# Side-chain substitutions in an antibody Fv against a YCII-related protein

Our target is a YCII-related domain-containing protein from Actinomycetes: MTARFAYFYLMGADTARIRSSARAHAEHWRTLALADYLGGPFGDRSGGLITFRADDVRDAERMVASDPFFLEGLLDSWTLKEWAVDGAPG

Our starting binder is an antibody Fv: VH: QVQLVQSGAEVKKPGSSVKVSCKTSGGTSLLYFVNWVRQAPGQGPEWMGRVNILVDYANYAQKFQGRITITADKSTSTAYMELSSLTSEDTAIYYCARFGNTSRSGSLAYWGQGTLVTVSS VL: QSVLTQPPSASGTPGQRVTISCSGSSSNIGNYPVNWYQHLPGTAPKLLMSSNNNRPSGVPARFSGSKSGTSASLAISGLRSEDEADYYCASRENNRVILVFGGGTKLTVL

The two are predicted to dock like this:
């Protein structure tokens, strides 16, 4: 049984490099085709929330570590947590 | 607790290369970078680059672009920094270091013991 | 030249307050937190202050930090002989991947 993860991130100040990497960031997560995927930027574009299923924390960490935003130092902060969803449909 | 253990001191001739290792252990997350910083005698520290252990992805300081290669082996949790075309100006103590929590502050909380590289003819 | 500017030396007597300055630009200190390291020869650098004014566990309360605009300051109150060391400021630069350092300040306790 896979576990659920929540990845919360805030964007840094390098707007030019963020704009040039945004498509690659979106493509990274799209091509992973993760189960129970729900993700996107916040309404004010200050960052984003991505939730998904993965086999374990190591696997979830690898997915985040391969994100162009993470690799190129474009984030102000991030948090990745396994998420025990109350009342999850299963 | 996070620990970084580096390979031993080296004496090199001008024009050669050096490869320093940094084995990291401890901690609960693998979502981090190993940074390389050197300090030559009488000078301040100098950031050289970093690598993410999980995906073996590196970033380099412009000054070293073209003669530095930083790699990682996730199976041994070891990062490597190789510097080529050495000159006497590359004589320094080379450190690996990691951030303490999220990378927001940019604070290097964990340091290896340092590796002295001496370049002399 | 180091990217961040520090005085090469500072001094004080036991019990005094000493400050060490660090000057940068909008591409580093102006937009990113300042960190401070204490360095004793023969040992690895030690993180002394993070995020401008945050004291890591084990660092005495007599160490404090501040930042204004593109400048930062480390203050040591109640100076002690064991504070004799090299002190370096550091910050991120433009793209957050790069770290930049000061040239260091050698603190002598007279």
């Amino acid at each position: 049984m896979t576990a659920r993860f929540a990845y919360f991130y805030l964007m840094g100040a390098d707007t030019a490099r963020i704009r040039s990497s945004a498509r690659a960031h979106a493509e990274h997560w799209r091509t992973l085709a993760l189960a129970d995927y729900l993700g996107g930027p916040f309404g004010d574009r200050s960052g984003g929330l991505i939730t998904f299923r993965a086999d374990d924390v190591r696997d979830a960490e690898r997915m985040v570590a391969s994100d162009p935003f993470f690799l190129e130092g474009l984030l102000d902060s991030w948090t990745l947590k396994e998420w025990a969803v109350d009342g999850a449909p299963g | 607790q996070v620990q970084l253990v580096q390979s031993g001191a080296e004496v090199k001739k001008p024009g050669s290369s050096v490869k320093v290792s940094c084995k990291t252990s401890g901690g609960t997350s693998l979502l981090y970078f190993v940074n390389w910083v050197r300090q030559a005698p009488g000078q301040g520290p100098e950031w050289m680059g970093r690598v993410n252990i999980l995906v073996d992805y590196a970033n380099y300081a412009q000054k070293f672009q073209g003669r530095i290669t930083i790699t990682a082996d996730k199976s041994t949790s070891t990062a490597y920094m190789e510097l080529s075309s050495l000159t006497s100006e590359d004589t320094a103590i080379y450190y690996c270091a990691r951030f303490g929590n999220t990378s927001r502050s940019g604070s290097l909380a964990y340091w290896g013991q340092g590796t002295l590289v001496t370049v002399s003819s | 030249q180091s990217v961040l500017t520090q005085p090469p030396s500072a001094s004080g007597t036991p019990g005094q307050r000493v400050t060490i300055s660090c000057s940068g630009s909008s591409s580093n200190i102006g937009n990113y937190p300042v960190n401070w390291y204490q360095h004793l020869p023969g040992t690895a650098p030690k993180l002394l202050m993070s995020s401008n004014n945050n004291r890591p566990s084990g660092v005495p309360a007599r160490f404090s930090g501040s930042k204004s605009g593109t400048s930062a300051s480390l203050a040591i109150s109640g100076l002690r002989s064991e504070d004799e060391a090299d002190y370096y400021c550091a910050s991120r630069e433009n793209n957050r991947v790069i770290l930049v350092f000061g040239g260091g300040t050698k603190l002598t306790v007279l």

The site takes in the target's helical residues R17, R58, E61, R62, V64, A65 and F70 to E72, a strand from D76 to L80, and loop residues including A13, D14 and G73. Binder residues carry the prefix HC or LC, for heavy or light chain, and residues without a prefix belong to the target. Numbering is sequential along each chain.

All the structures and binding effects we discuss are computed, and none has been tested experimentally. In each round, a script makes a substitution in the baseline, the best design so far.

Round 1. We begin with HC S105L in CDR-H3, where serine has no steady contact with the target. Following this substitution, the target is predicted to be bound better than by the baseline. The leucine rests against W78, and HC L31 picks up L80, although HC Y57 loses its hydrogen bond to E72. Covering the tryptophan with a nonpolar side chain probably explains the gain. We keep it.

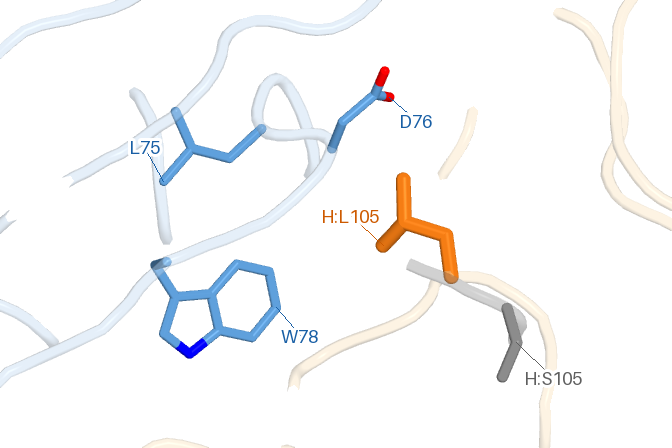
HC S105L near target L75, D76 and W78, with the old side chain in gray, the new in orange and target residues in blue. In every panel, a dashed line is a polar contact in that particular model; some don't hold up in repeat predictions, and the text doesn't count them.

Round 2. Next door is HC R104K. The arginine, originally salt-bridged to D76, now only grazes it. The computed verdict is a greatly improved binder. Lysine lies against S77, HC T102 gains a backbone hydrogen bond to W78, and HC Y57 recovers its bond to E72. The slimmer side chain may let the loop settle along the strand. This joins the baseline.

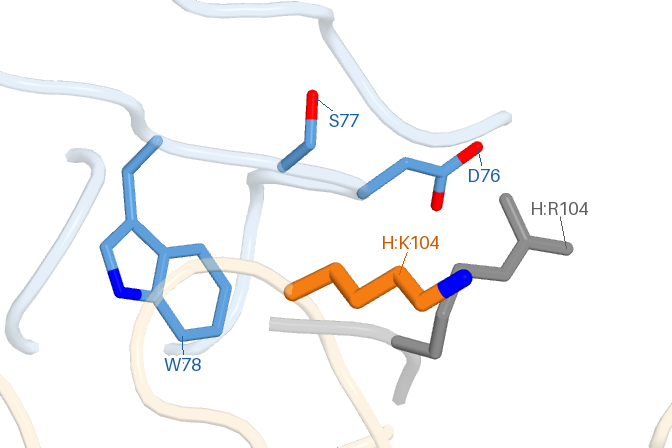
HC R104K with target D76, S77 and W78.

Round 3. HC S103G replaces a serine whose backbone hydrogen-bonds to that of W78. We expect a much worse binder. Glycine only brushes the strand, and HC L31 and HC T102 also lose their backbone bonds to W78. Its flexibility plausibly loosens the loop, and serine stays.

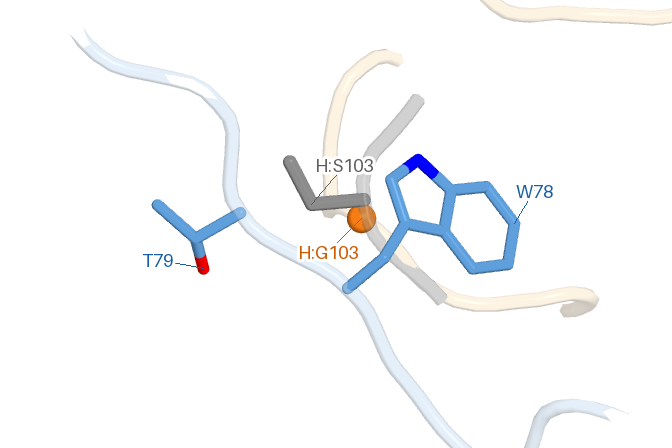
HC S103G with target W78 and T79.

Round 4. In CDR-H1, HC L30S changes a leucine that makes a backbone hydrogen bond to E61. Predicted binding drops sharply. Serine preserves that bond, but neighboring HC L31 loses its bond to W78. Leucine may help position the loop, though the contacts hardly explain so large an effect.

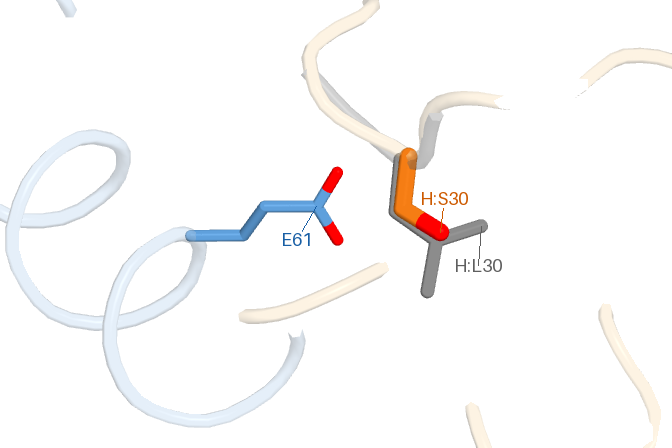
HC L30S with target E61.

Round 5. HC F33Y adds a hydroxyl to a ring that sits against F70 and L71. The target is predicted to be bound far worse than by the baseline. Tyrosine hydrogen-bonds to the F70 backbone and contacts F70 and W78, but HC T102, HC S103 and HC K104 lose contacts with the strand. Accommodating the hydroxyl seems to displace CDR-H3.

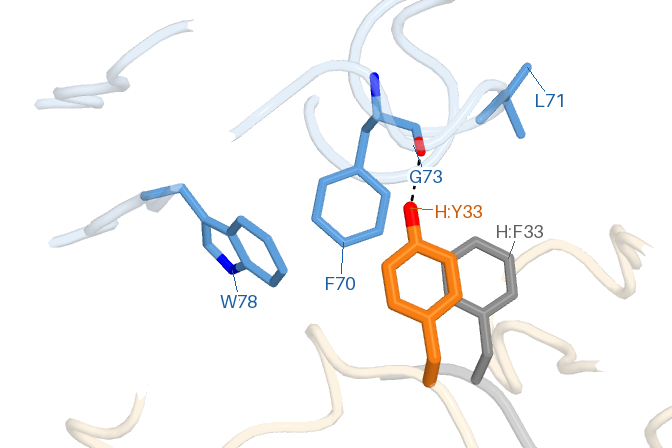
HC F33Y with target F70, L71, G73 and W78.

Round 6. In CDR-H2 we have HC Y57H. The tyrosine lies across L71 and E72 and hydrogen-bonds to E72. The modelled verdict is a badly impaired binder. Histidine retains only L71, and backbone bonds to E61, D76 and W78 disappear elsewhere. The smaller ring probably cannot cover both helix residues.

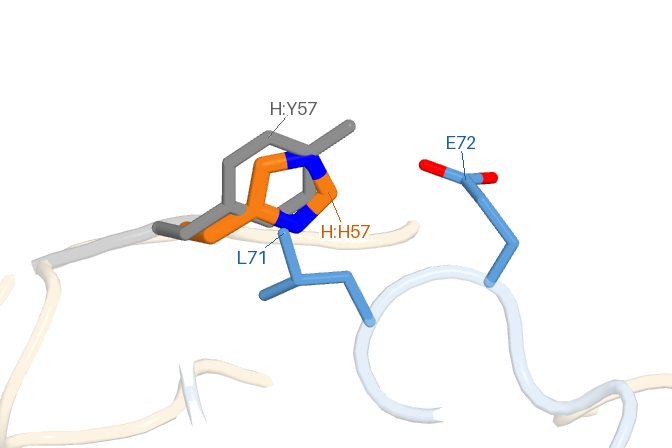
HC Y57H with target L71 and E72.

Round 7. Turning to CDR-L3, LC N94I replaces an asparagine that scarcely reaches D14. This is probably a better binder, by our prediction. Isoleucine nestles against A13 and D14, while HC N59 and LC R92 gain hydrogen bonds to the backbones of L71 and G73. The added nonpolar contact apparently helps outweigh the loss of the salt bridge from LC R96 to D76. We carry it forward.

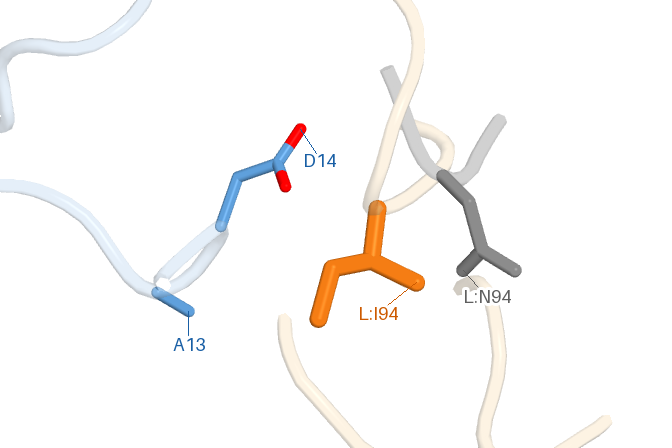
LC N94I with target A13 and D14.

Round 8. HC Y57H returns on the updated baseline, where tyrosine still contacts L71 and E72 and hydrogen-bonds to the latter. The computed change in binding is a large decrease. This time histidine makes the hydrogen bond, yet it again fails to pack against E72. That suggests tyrosine's broad ring matters beyond the bond alone.

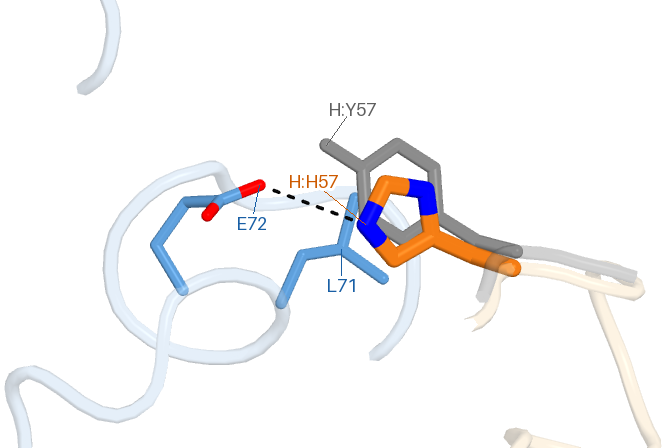
HC Y57H on the updated baseline, with target L71 and E72.

Round 9. We also revisit HC S103G, with serine still paired to the W78 backbone. The target is expected to be bound much less well than by the baseline. Glycine holds the pairing here, but HC T102 loses its bond to W78 and HC K104 leaves S77. Serine's role may be to steady its neighbors.

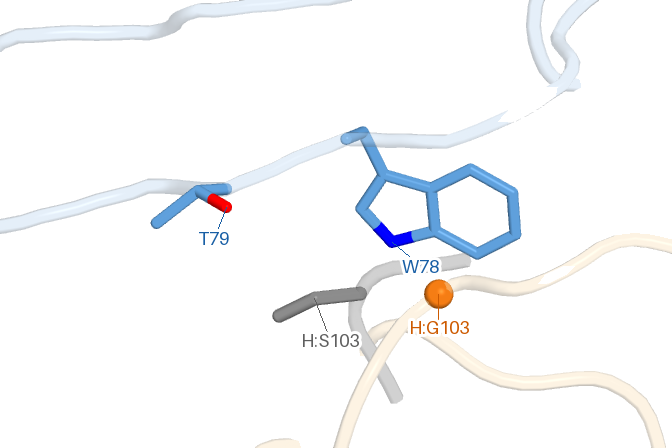
HC S103G on the updated baseline, with target W78 and T79.

Round 10. HC F99T changes a CDR-H3 phenylalanine with no consistent target contact. The predicted verdict is an impaired binder. Threonine has no such contact either. CDR-H3 gains contacts with W78 and T79, while CDR-H2 loses contacts with R58, L71 and E72. The ring may support the binding surface from within.

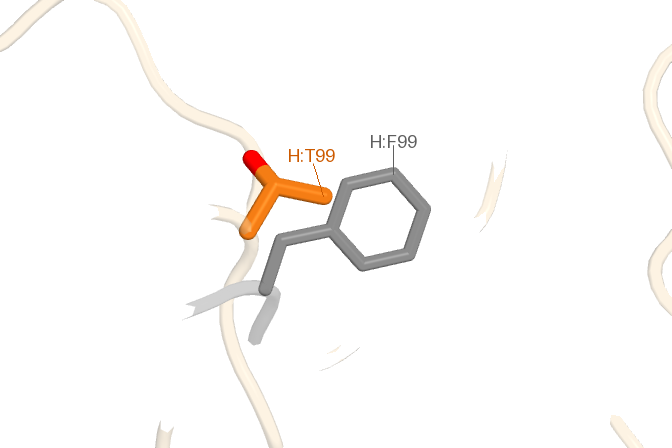
HC F99T, with no target residue close enough to draw.

Round 11. LC I94V removes one carbon from the side chain resting on A13 and D14. The model points to a worse binder. Valine just grazes D14, and new contacts from LC N31 and LC Y32 to A13 do not compensate. Since asparagine also falls short, reach seems to matter along with nonpolar character.

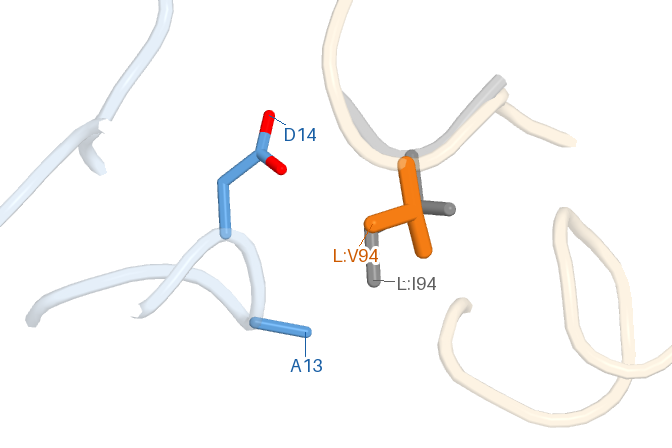
LC I94V with target A13 and D14.

Round 12. LC V97N replaces a valine lying against E72. Computed binding falls steeply. Asparagine makes only glancing contact with E72 and G73, and HC R50 and HC L105 lose their bonds to the target backbone. Valine probably suits the nonpolar stem of the glutamate, where an amide offers little.

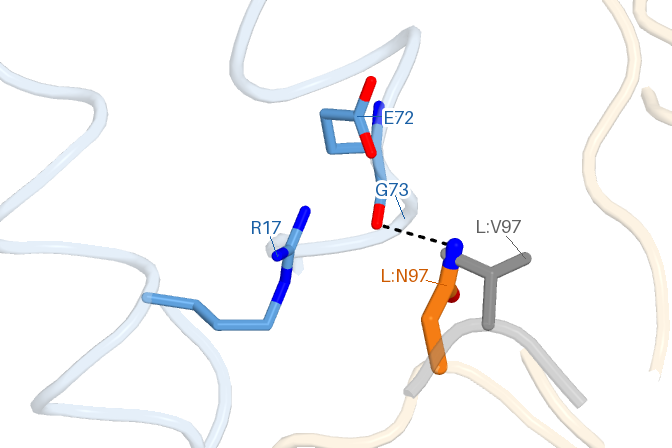
LC V97N with target R17, E72 and G73.

Round 13. HC S107V alters a CDR-H3 serine that has no lasting target contact. The target is predicted to be bound far more weakly than by the baseline. Valine also stays off the target. HC K104 gains a salt bridge to D76, but HC L31 and HC T102 lose their bonds to W78. The branched side chain may reshape the loop.

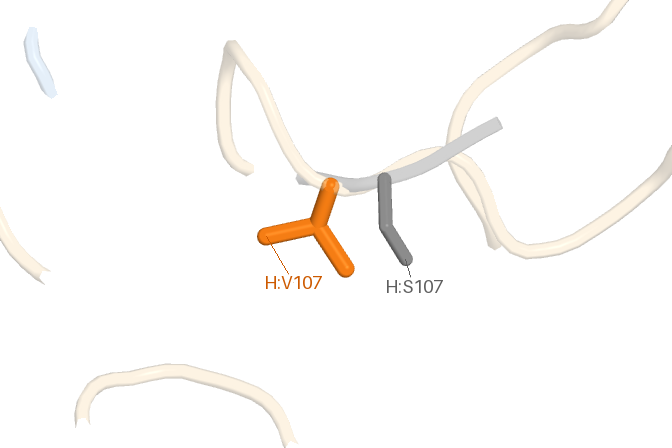
HC S107V, with no target residue close enough to draw.

Round 14. We return to HC L30S, where leucine now leans on R58 as well as bonding to E61. The computed verdict is a weaker binder. Serine keeps the backbone bond and gives up R58. That loss may contribute, but it cannot account for round 4, so leucine may also be supporting its own loop.

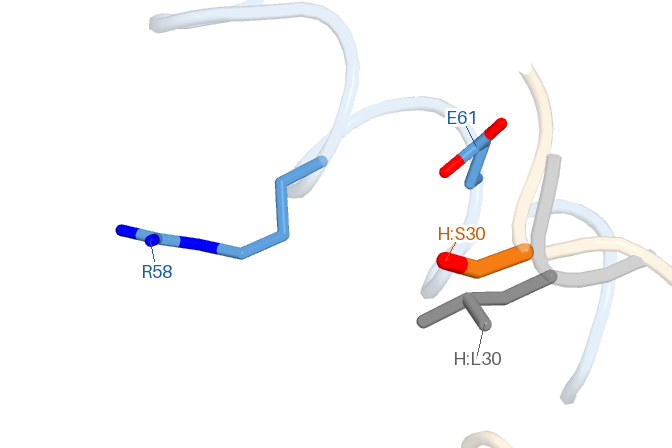
HC L30S with target R58 and E61.

Round 15. LC N95D puts a charge on an asparagine whose backbone hydrogen-bonds to D14. We predict a much poorer binder. Aspartate loses that bond and hardly meets D14 or R17. Repulsion from D14 plausibly outweighs any attraction to the arginine.

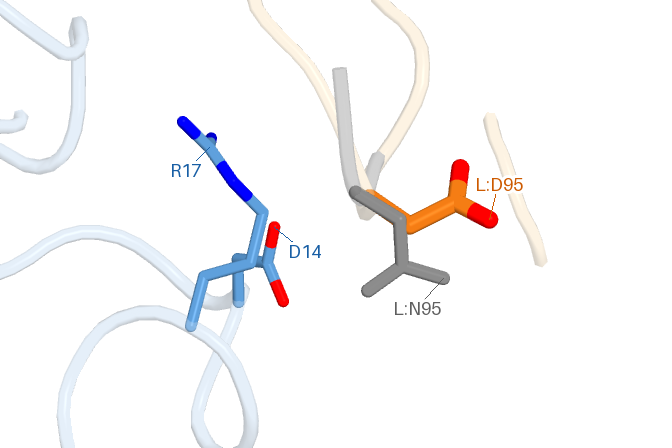
LC N95D with target D14 and R17.

Round 16. HC K104Y replaces the lysine that lies along S77. The expected change in binding is a large decrease. Tyrosine only skims D76, and CDR-H2 loses contacts with R58, L71 and E72. Taken with arginine, this suggests that bulky ends fit poorly here.

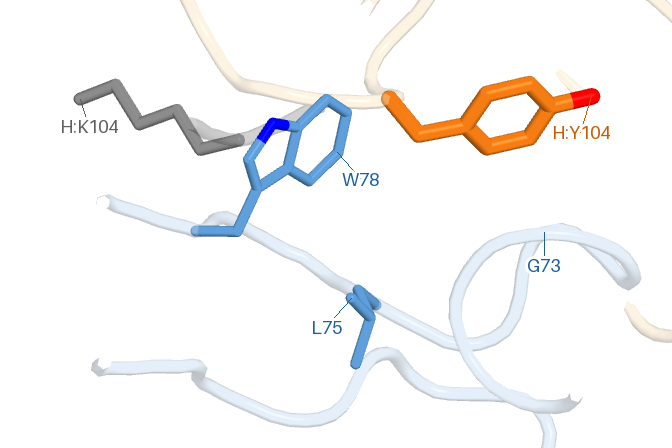
HC K104Y with target G73, L75 and W78, the old binder laid onto the new pose.

Round 17. HC S103F puts an aromatic ring on the residue paired with the W78 backbone. The target is predicted to be bound far worse than by the baseline. Phenylalanine contacts W78, but the pairing goes, along with the bond from HC T102. Serine seems to maintain a loop shape that neither glycine nor a large ring preserves.

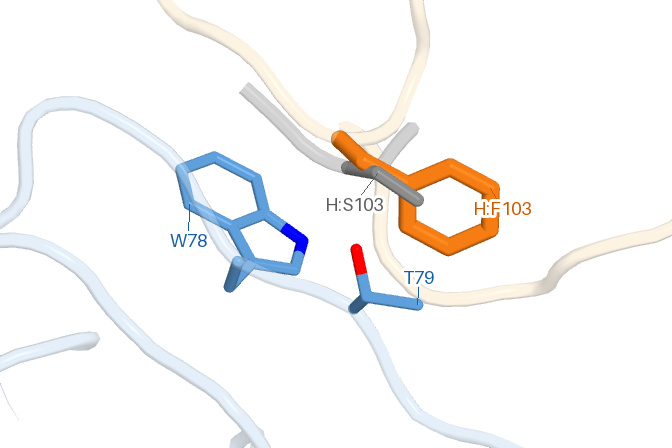
HC S103F with target W78 and T79.

Our best design carries HC R104K + HC S105L + LC N94I. It has a confidently modelled interface and is predicted to bind far better than the start.

Its sequence is: VH: QVQLVQSGAEVKKPGSSVKVSCKTSGGTSLLYFVNWVRQAPGQGPEWMGRVNILVDYANYAQKFQGRITITADKSTSTAYMELSSLTSEDTAIYYCARFGNTSKLGSLAYWGQGTLVTVSS VL: QSVLTQPPSASGTPGQRVTISCSGSSSNIGNYPVNWYQHLPGTAPKLLMSSNNNRPSGVPARFSGSKSGTSASLAISGLRSEDEADYYCASREINRVILVFGGGTKLTVL

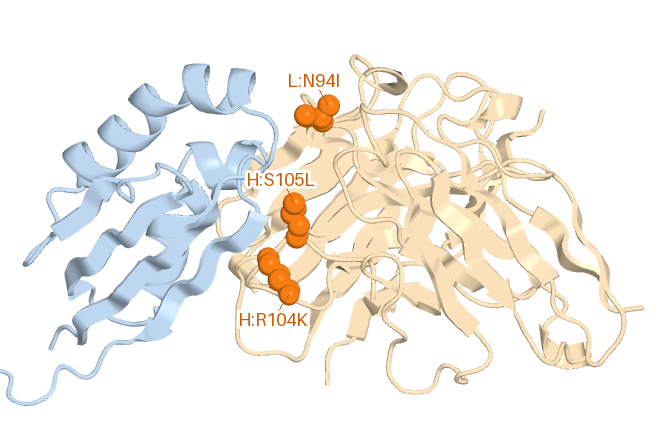
The final complex, with the target in pale blue, the binder in pale orange and side chains that differ from the start as orange spheres.

So what does this target want? Along its D76 to W78 strand, the predictions favor backbone hydrogen bonds from HC L31, HC T102, HC S103 and HC L105. That arrangement goes with a small serine at HC 103, a slender lysine at HC 104 and a leucine at HC 105 covering W78.

On the helices, HC L31 spans a largely nonpolar patch that includes V64, A65 and F70. Around it, the models prefer leucine at HC 30 by R58, phenylalanine at HC 33 on F70, tyrosine at HC 57 across L71 and E72, and valine at LC 97 against E72. By A13 and D14, they favor isoleucine's nonpolar reach at LC 94 and a neutral asparagine at LC 95.

The predictions argue against shrinking the packing side chains, placing an acid beside D14, or disturbing HC F99 and HC S107, which seem to matter indirectly. Even a new hydrogen bond or salt bridge is expected to be a poor trade when it costs backbone bonds to W78.